Biochemist: The target is the anti-sigma factor antagonist from Desulfatirhabdium butyrativorans.

Target sequence: MRIDTRKSDDLLIITPLDNRIDASIAPDFKGHMLNWIHEGNSRILLDLYHVEFIDSSGLSVLVSTLKALAGRGELMLCSICETVMNLFRLTRMDRIFKIYPSVEEALKVIKENHQKE

Starting binder: EEEEEEEYEEVEDFLSFADPRIKEMYEDPKEEENEEQEDEYLRYLFSLFFYLILLLRAIAKEFGVSEEEYEEFFEKLADYFEKFIWFLIFDDE

Predicted complex (target, then binder):
Amino acid sequence: MRIDTRKSDDLLIITPLDNRIDASIAPDFKGHMLNWIHEGNSRILLDLYHVEFIDSSGLSVLVSTLKALAGRGELMLCSICETVMNLFRLTRMDRIFKIYPSVEEALKVIKENHQKE
Amino acid sequence: EEEEEEEYEEVEDFLSFADPRIKEMYEDPKEEENEEQEDEYLRYLFSLFFYLILLLRAIAKEFGVSEEEYEEFFEKLADYFEKFIWFLIFDDE
């Protein structure tokens, strides 16, 4: 799978370039996410701008990533399209993940939290 | 005030989301490794929960059950599912 990364302070911003996160790429996606966490990235913003479809394999990777960060980091999502967001609402994933409308909105909130604390 | 439910319940998305994972679980249970088994279990849980939602919606439509009645039951079911996912994430406490 193709992925862009960039850093802003201690935040790793990950942008998958594929338009589907499904069973065919989920193992590769999980491997990348766990490697970044192992490298010490504890605050991750996943930018789903290009993603138009996620299946149960994709959701499993997101939950596994959140579990890997539990108690030591933070996973945030952004730029989720309507089709995927509706899936999140049906499965309550919108309550489990921190979701922002866009990278810009996520960065704004993250910067505010950094300055206060 | 009629909302078209086109994107929320797109049949192609539904079949793509659920079908491959449930079939694999049913037809060919494999030797289990600790971490890979938990990943497959989680995918299976998402698929079963999604099928349950669609089944409940179909039942409500078939028998004329009001959306208010089944929405309350569905919300309770979704709440338990969410709690179970939280438990899997933090399973120490």

Structural biologist: Every structure and binding effect here is computed, not measured.

Biochemist: What does the first trial, F50→I in binder helix 3, do?

Structural biologist: Computed binding goes up, and the swap stays. Phenylalanine touches the target's L87, while isoleucine also reaches L90 and T91, and binder F46 gains T91. The branched side chain probably fits this largely nonpolar patch better.

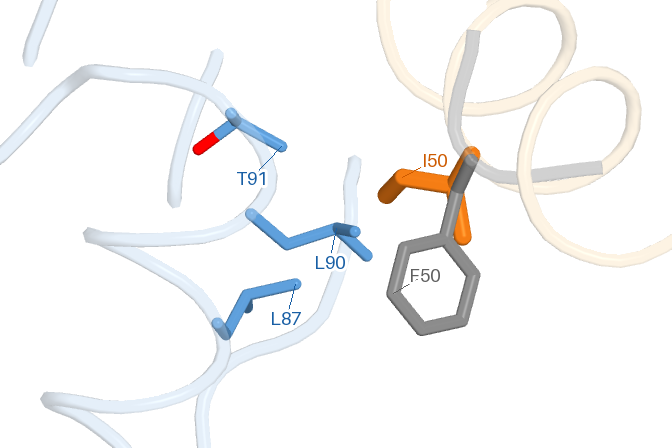
F50→I beside target L87, L90 and T91, with the old side chain gray, the new one orange and target residues blue. These views use one predicted model apiece and draw its polar contacts as dashes; only those that persist from model to model count as bonds in the text.

Biochemist: And L88→Y + D91→M, in helix 4 and the loop beyond?

Structural biologist: The pair is expected to enhance affinity and is kept. Y88 retains the backbone hydrogen bond to target K67 and adds packing against V63 and K67. M91 grazes K67, where aspartate has no steady contact. The extra packing may outweigh binder E38's lost salt bridge to K67.

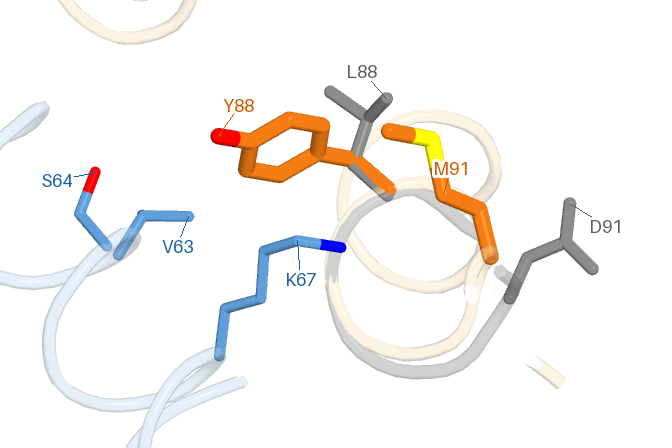
L88→Y + D91→M with target V63, S64 and K67.

Biochemist: What about R43→L + L48→S in helix 3?

Structural biologist: Computed binding goes down, so both are dropped. Either residue at 43 lies against target S56 and S57, and neither at 48 has a steady partner. The contacts don't explain the loss.

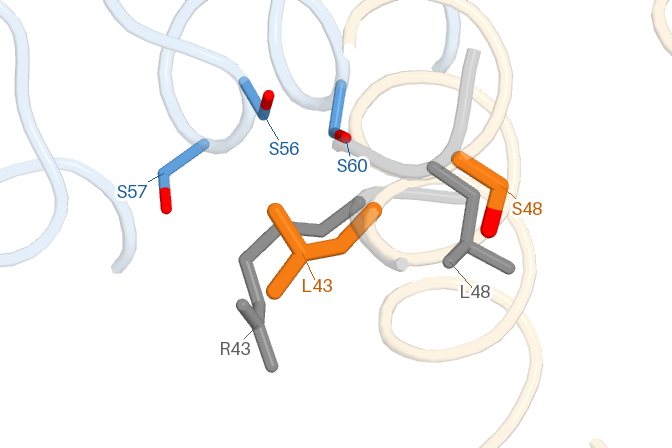
R43→L + L48→S with target S56, S57 and S60.

Biochemist: S47→D + A78→S, in helices 3 and 4?

Structural biologist: Together they raise computed binding and join the best design so far. Position 47 still hydrogen-bonds to target S56, and 78 still rests against target R92. More polar side chains may suit these polar partners, but neither swap can be credited alone.

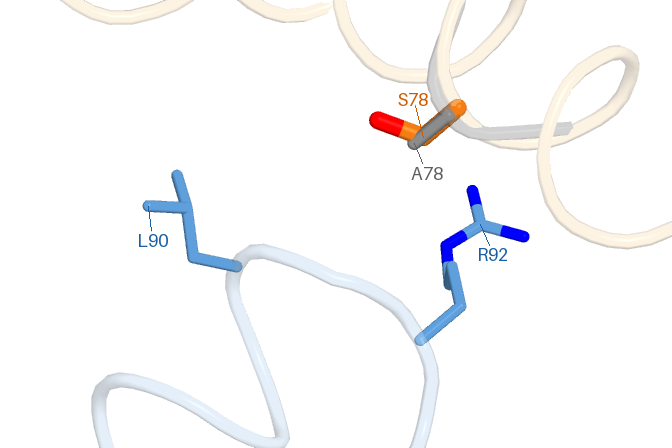
A78→S near target L90 and R92.

Biochemist: How does V11→A in helix 1 fare?

Structural biologist: Predicted affinity is essentially unchanged, so valine stays. Neither side chain has lasting contact with the target.

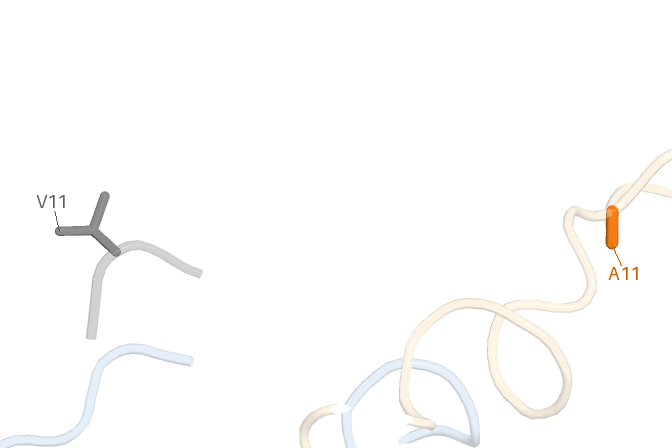
V11→A, with the old binder overlaid on the new pose and no target residue close enough to draw.

Biochemist: L54→F + S78→D, in helices 3 and 4?

Structural biologist: Computed binding goes down sharply, and the pair is discarded. D78 gains a salt bridge to target R92, but binder positions 54 and 50 both lose target L90. Backbone hydrogen bonds from binder D39 to target S60 and binder E75 to target R92 also vanish. The new charge pair apparently cannot repay those losses.

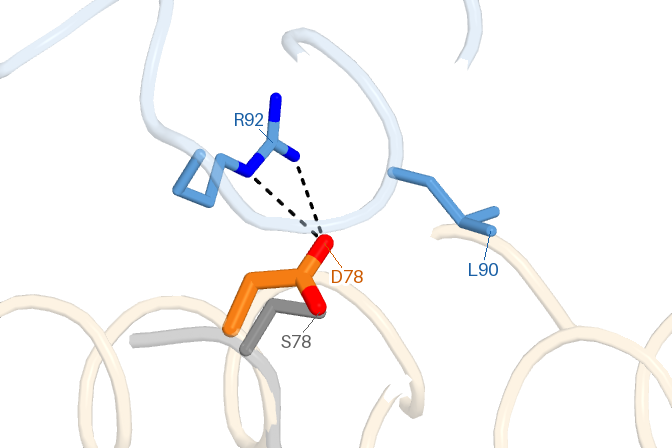
S78→D near target L90 and R92.

Biochemist: What of P20→G + Y44→K, in helices 2 and 3?

Structural biologist: Computed binding holds about level, and neither is adopted. Neither position engages the target steadily, before or after.

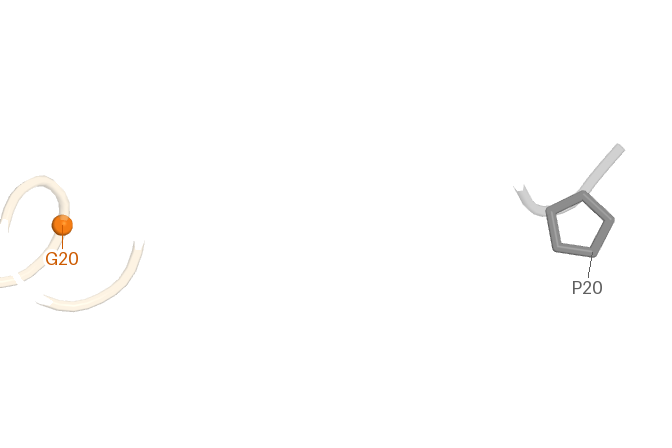
P20→G, with the old binder overlaid on the new pose and no target residue within drawing range.

Biochemist: And I89→Y + F90→W in helix 4?

Structural biologist: They are expected to reduce affinity greatly and are set aside. I89 normally nestles against target V63 and L66, and F90 against A70. The variant cannot be placed reliably on the target, so crowding by the larger rings is only a guess.

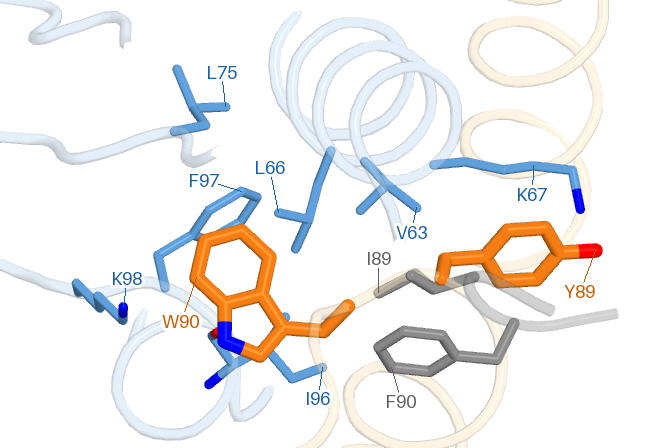
I89→Y + F90→W overlaid on the earlier design's pose, with target residues including V63, L66 and K67.

Biochemist: What does R43→L do alone?

Structural biologist: It lowers computed binding, so arginine remains. Leucine still meets target S56 and S57, but binder D39 loses its backbone hydrogen bond to target S60, and binder I50 loses target L90. This serine-rich surface may prefer a polar or charged neighbor.

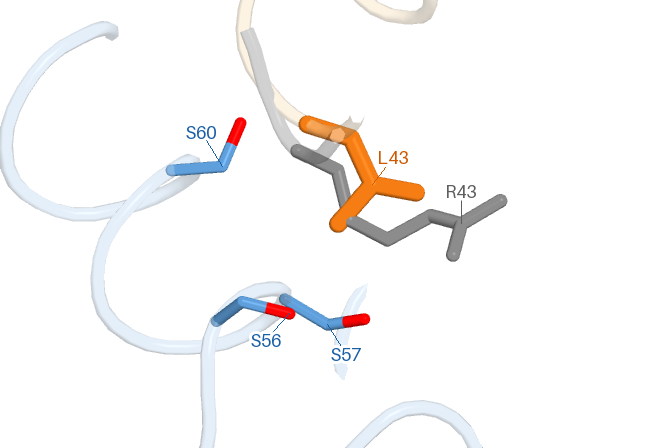
R43→L beside target S56, S57 and S60.

Biochemist: E72→A in helix 4?

Structural biologist: No real change in affinity is expected, and glutamate stays. Neither residue has a consistent partner on the target.

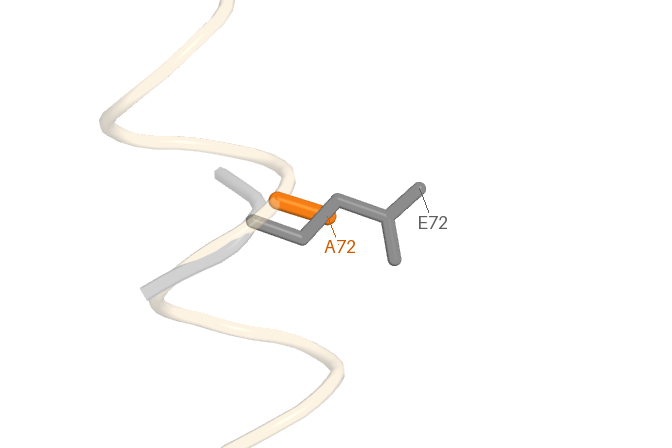
E72→A, with no target residue near enough to show.

Biochemist: How about F46→M + I53→F in helix 3?

Structural biologist: Computed binding falls steeply, so neither is kept. F46 spans target S56, L59, S60, V63, T91 and M93, whereas methionine gives up S60 and T91. Binder D39's backbone bond to S60 goes too, while position 53 still touches target L90. Losing the broad ring at 46 is a plausible cause, though added bulk at 53 could contribute.

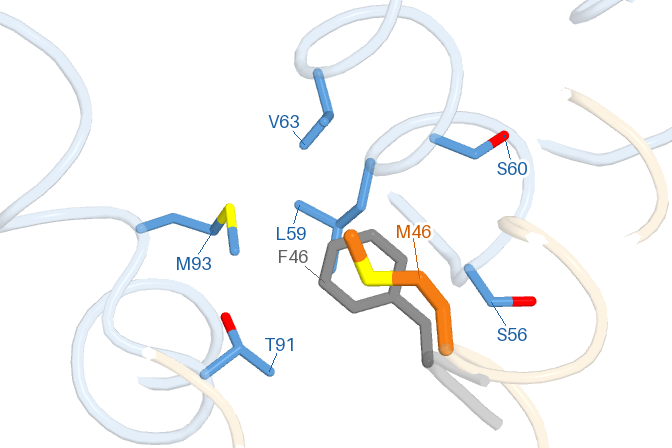
F46→M among target S56, L59, S60, V63, T91 and M93.

Biochemist: R43→K + L54→F, in the same helix?

Structural biologist: Predicted binding is about the same, so the best design so far stands. K43 keeps target S56 and S57, consistent with a long, positive side chain suiting that spot. F54 keeps target L90 this time, which hints that its earlier poor showing comes from S78→D or from that combination.

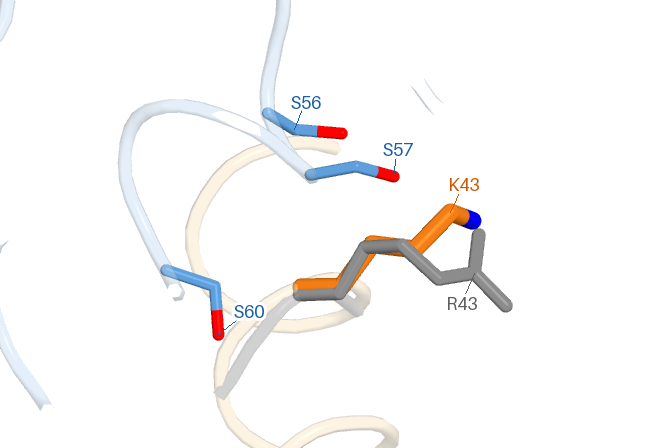
R43→K beside target S56, S57 and S60.

Biochemist: And I85→L + E93→V, in helix 4 and the tail?

Structural biologist: Up goes computed binding, and both carry forward. Binder E93 only brushes target K67, whereas valine settles against A70 and G71, and binder D92 gains a salt bridge to K67. L85 keeps target I96 but loses V63 and M93. Binder E82 also loses I96, and binder M91 its backbone bond to K67. The tail's gains may outweigh all this, but the swaps aren't tested separately.

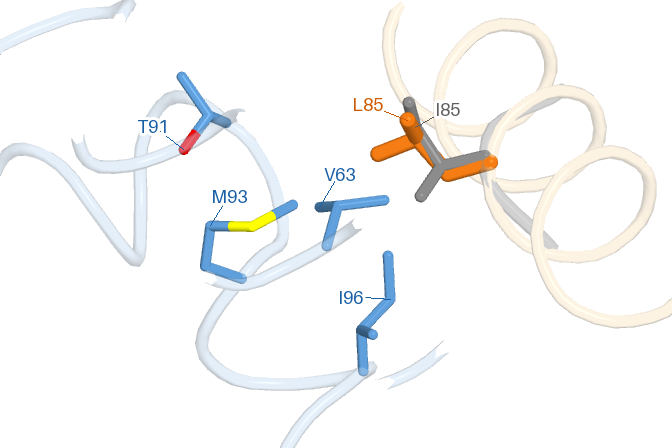
I85→L with target V63, T91, M93 and I96.

Biochemist: L85→V + W86→G in helix 4?

Structural biologist: A large drop in affinity is predicted, and both are rejected. Valine regains target V63 and M93, but glycine scarcely reaches target I96, which tryptophan covers, and binder D92 loses its bridge to K67. Glycine removes nonpolar surface and may loosen the helix, perhaps outweighing the packing recovered nearby.

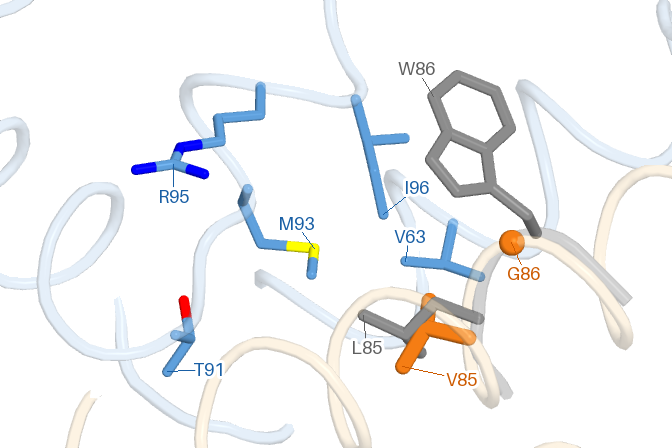
L85→V + W86→G with target V63, T91, M93, R95 and I96.

Biochemist: What about E82→N + V93→I, in helix 4 and the tail?

Structural biologist: Computed binding goes far down, so neither stays. E82 forms salt bridges with target R92 and R95. Neutral asparagine loses them, though it still touches R92 and hydrogen-bonds to target T91's backbone. Binder D79 loses its bridge to R92, binder F46 and I50 lose some packing, and I93 only skims target A70. Weaker charge pairing and a looser tail could both matter.

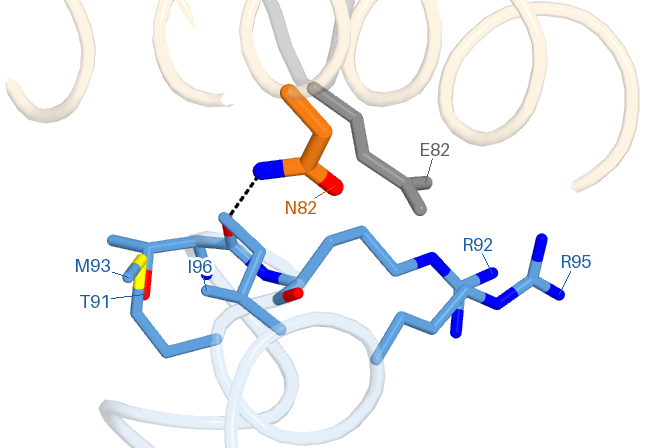
E82→N with target T91, R92, M93, R95 and I96.

Biochemist: And L42→K + F90→I, in helices 3 and 4?

Structural biologist: This pair is expected to reduce affinity severely and is dropped. L42 sits against target S60 and V63, and F90 against A70, but the variant has no dependable bound arrangement. Burying a charge beside V63 could be costly, as could losing the ring at 90.

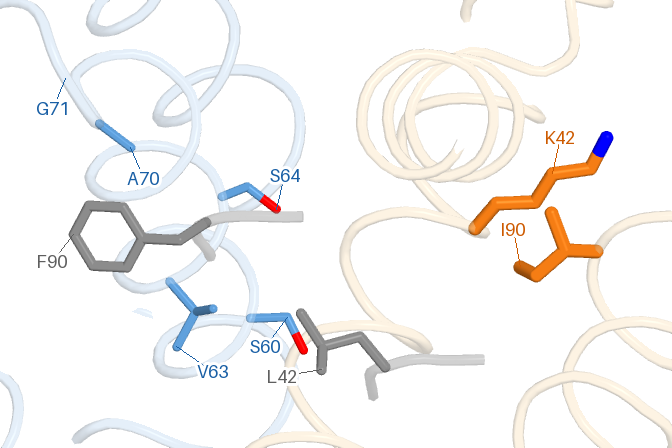
L42→K + F90→I overlaid on the earlier design's pose, with target S60, V63, S64, A70 and G71.

Biochemist: Which design is best overall?

Structural biologist: The one carrying S47→D + F50→I + A78→S + I85→L + L88→Y + D91→M + E93→V. Its computed binding is far above the starting design's, and its interface is predicted with confidence.

Final binder: EEEEEEEYEEVEDFLSFADPRIKEMYEDPKEEENEEQEDEYLRYLFDLFIYLILLLRAIAKEFGVSEEEYEEFFEKLSDYFEKFLWFYIFMDV

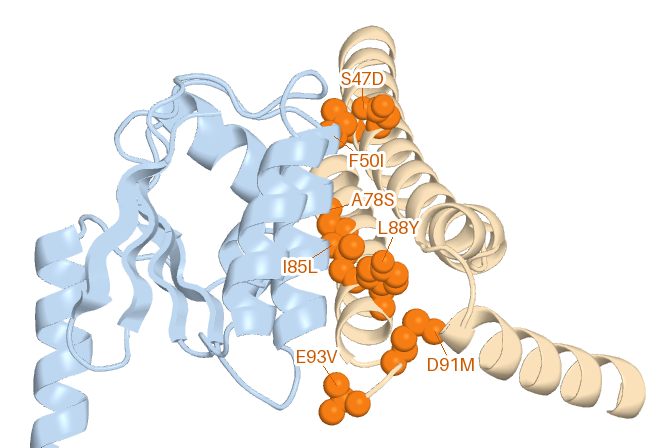
The final complex, with the target pale blue, the binder pale orange and side chains that differ from the start as orange spheres.

Biochemist: So what does this target want from a binder?

Structural biologist: The predictions favor a nonpolar core on binder helices 3 and 4. That means leucine at 42 and a broad ring at 46 by target V63, branched I50 against target L87, L90 and T91, and W86 over target I96. Binder Y88, I89, F90 and V93 extend that surface along the target from V63 to G71.

Around the core, they favor acidic binder residues facing target bases: E75, D79 and E82 by R92 and R95, E35 and D39 by K30, and D92 by K67. Near target S56, they favor aspartate at binder 47 and arginine or lysine at 43, while serine suits binder 78 beside R92.

They argue against leucine at 43. On the less certain evidence of paired swaps, they also discourage lysine at 42, methionine at 46, aspartate at 78, losing the charge at 82, glycine at 86, and larger side chains at 89 and 90.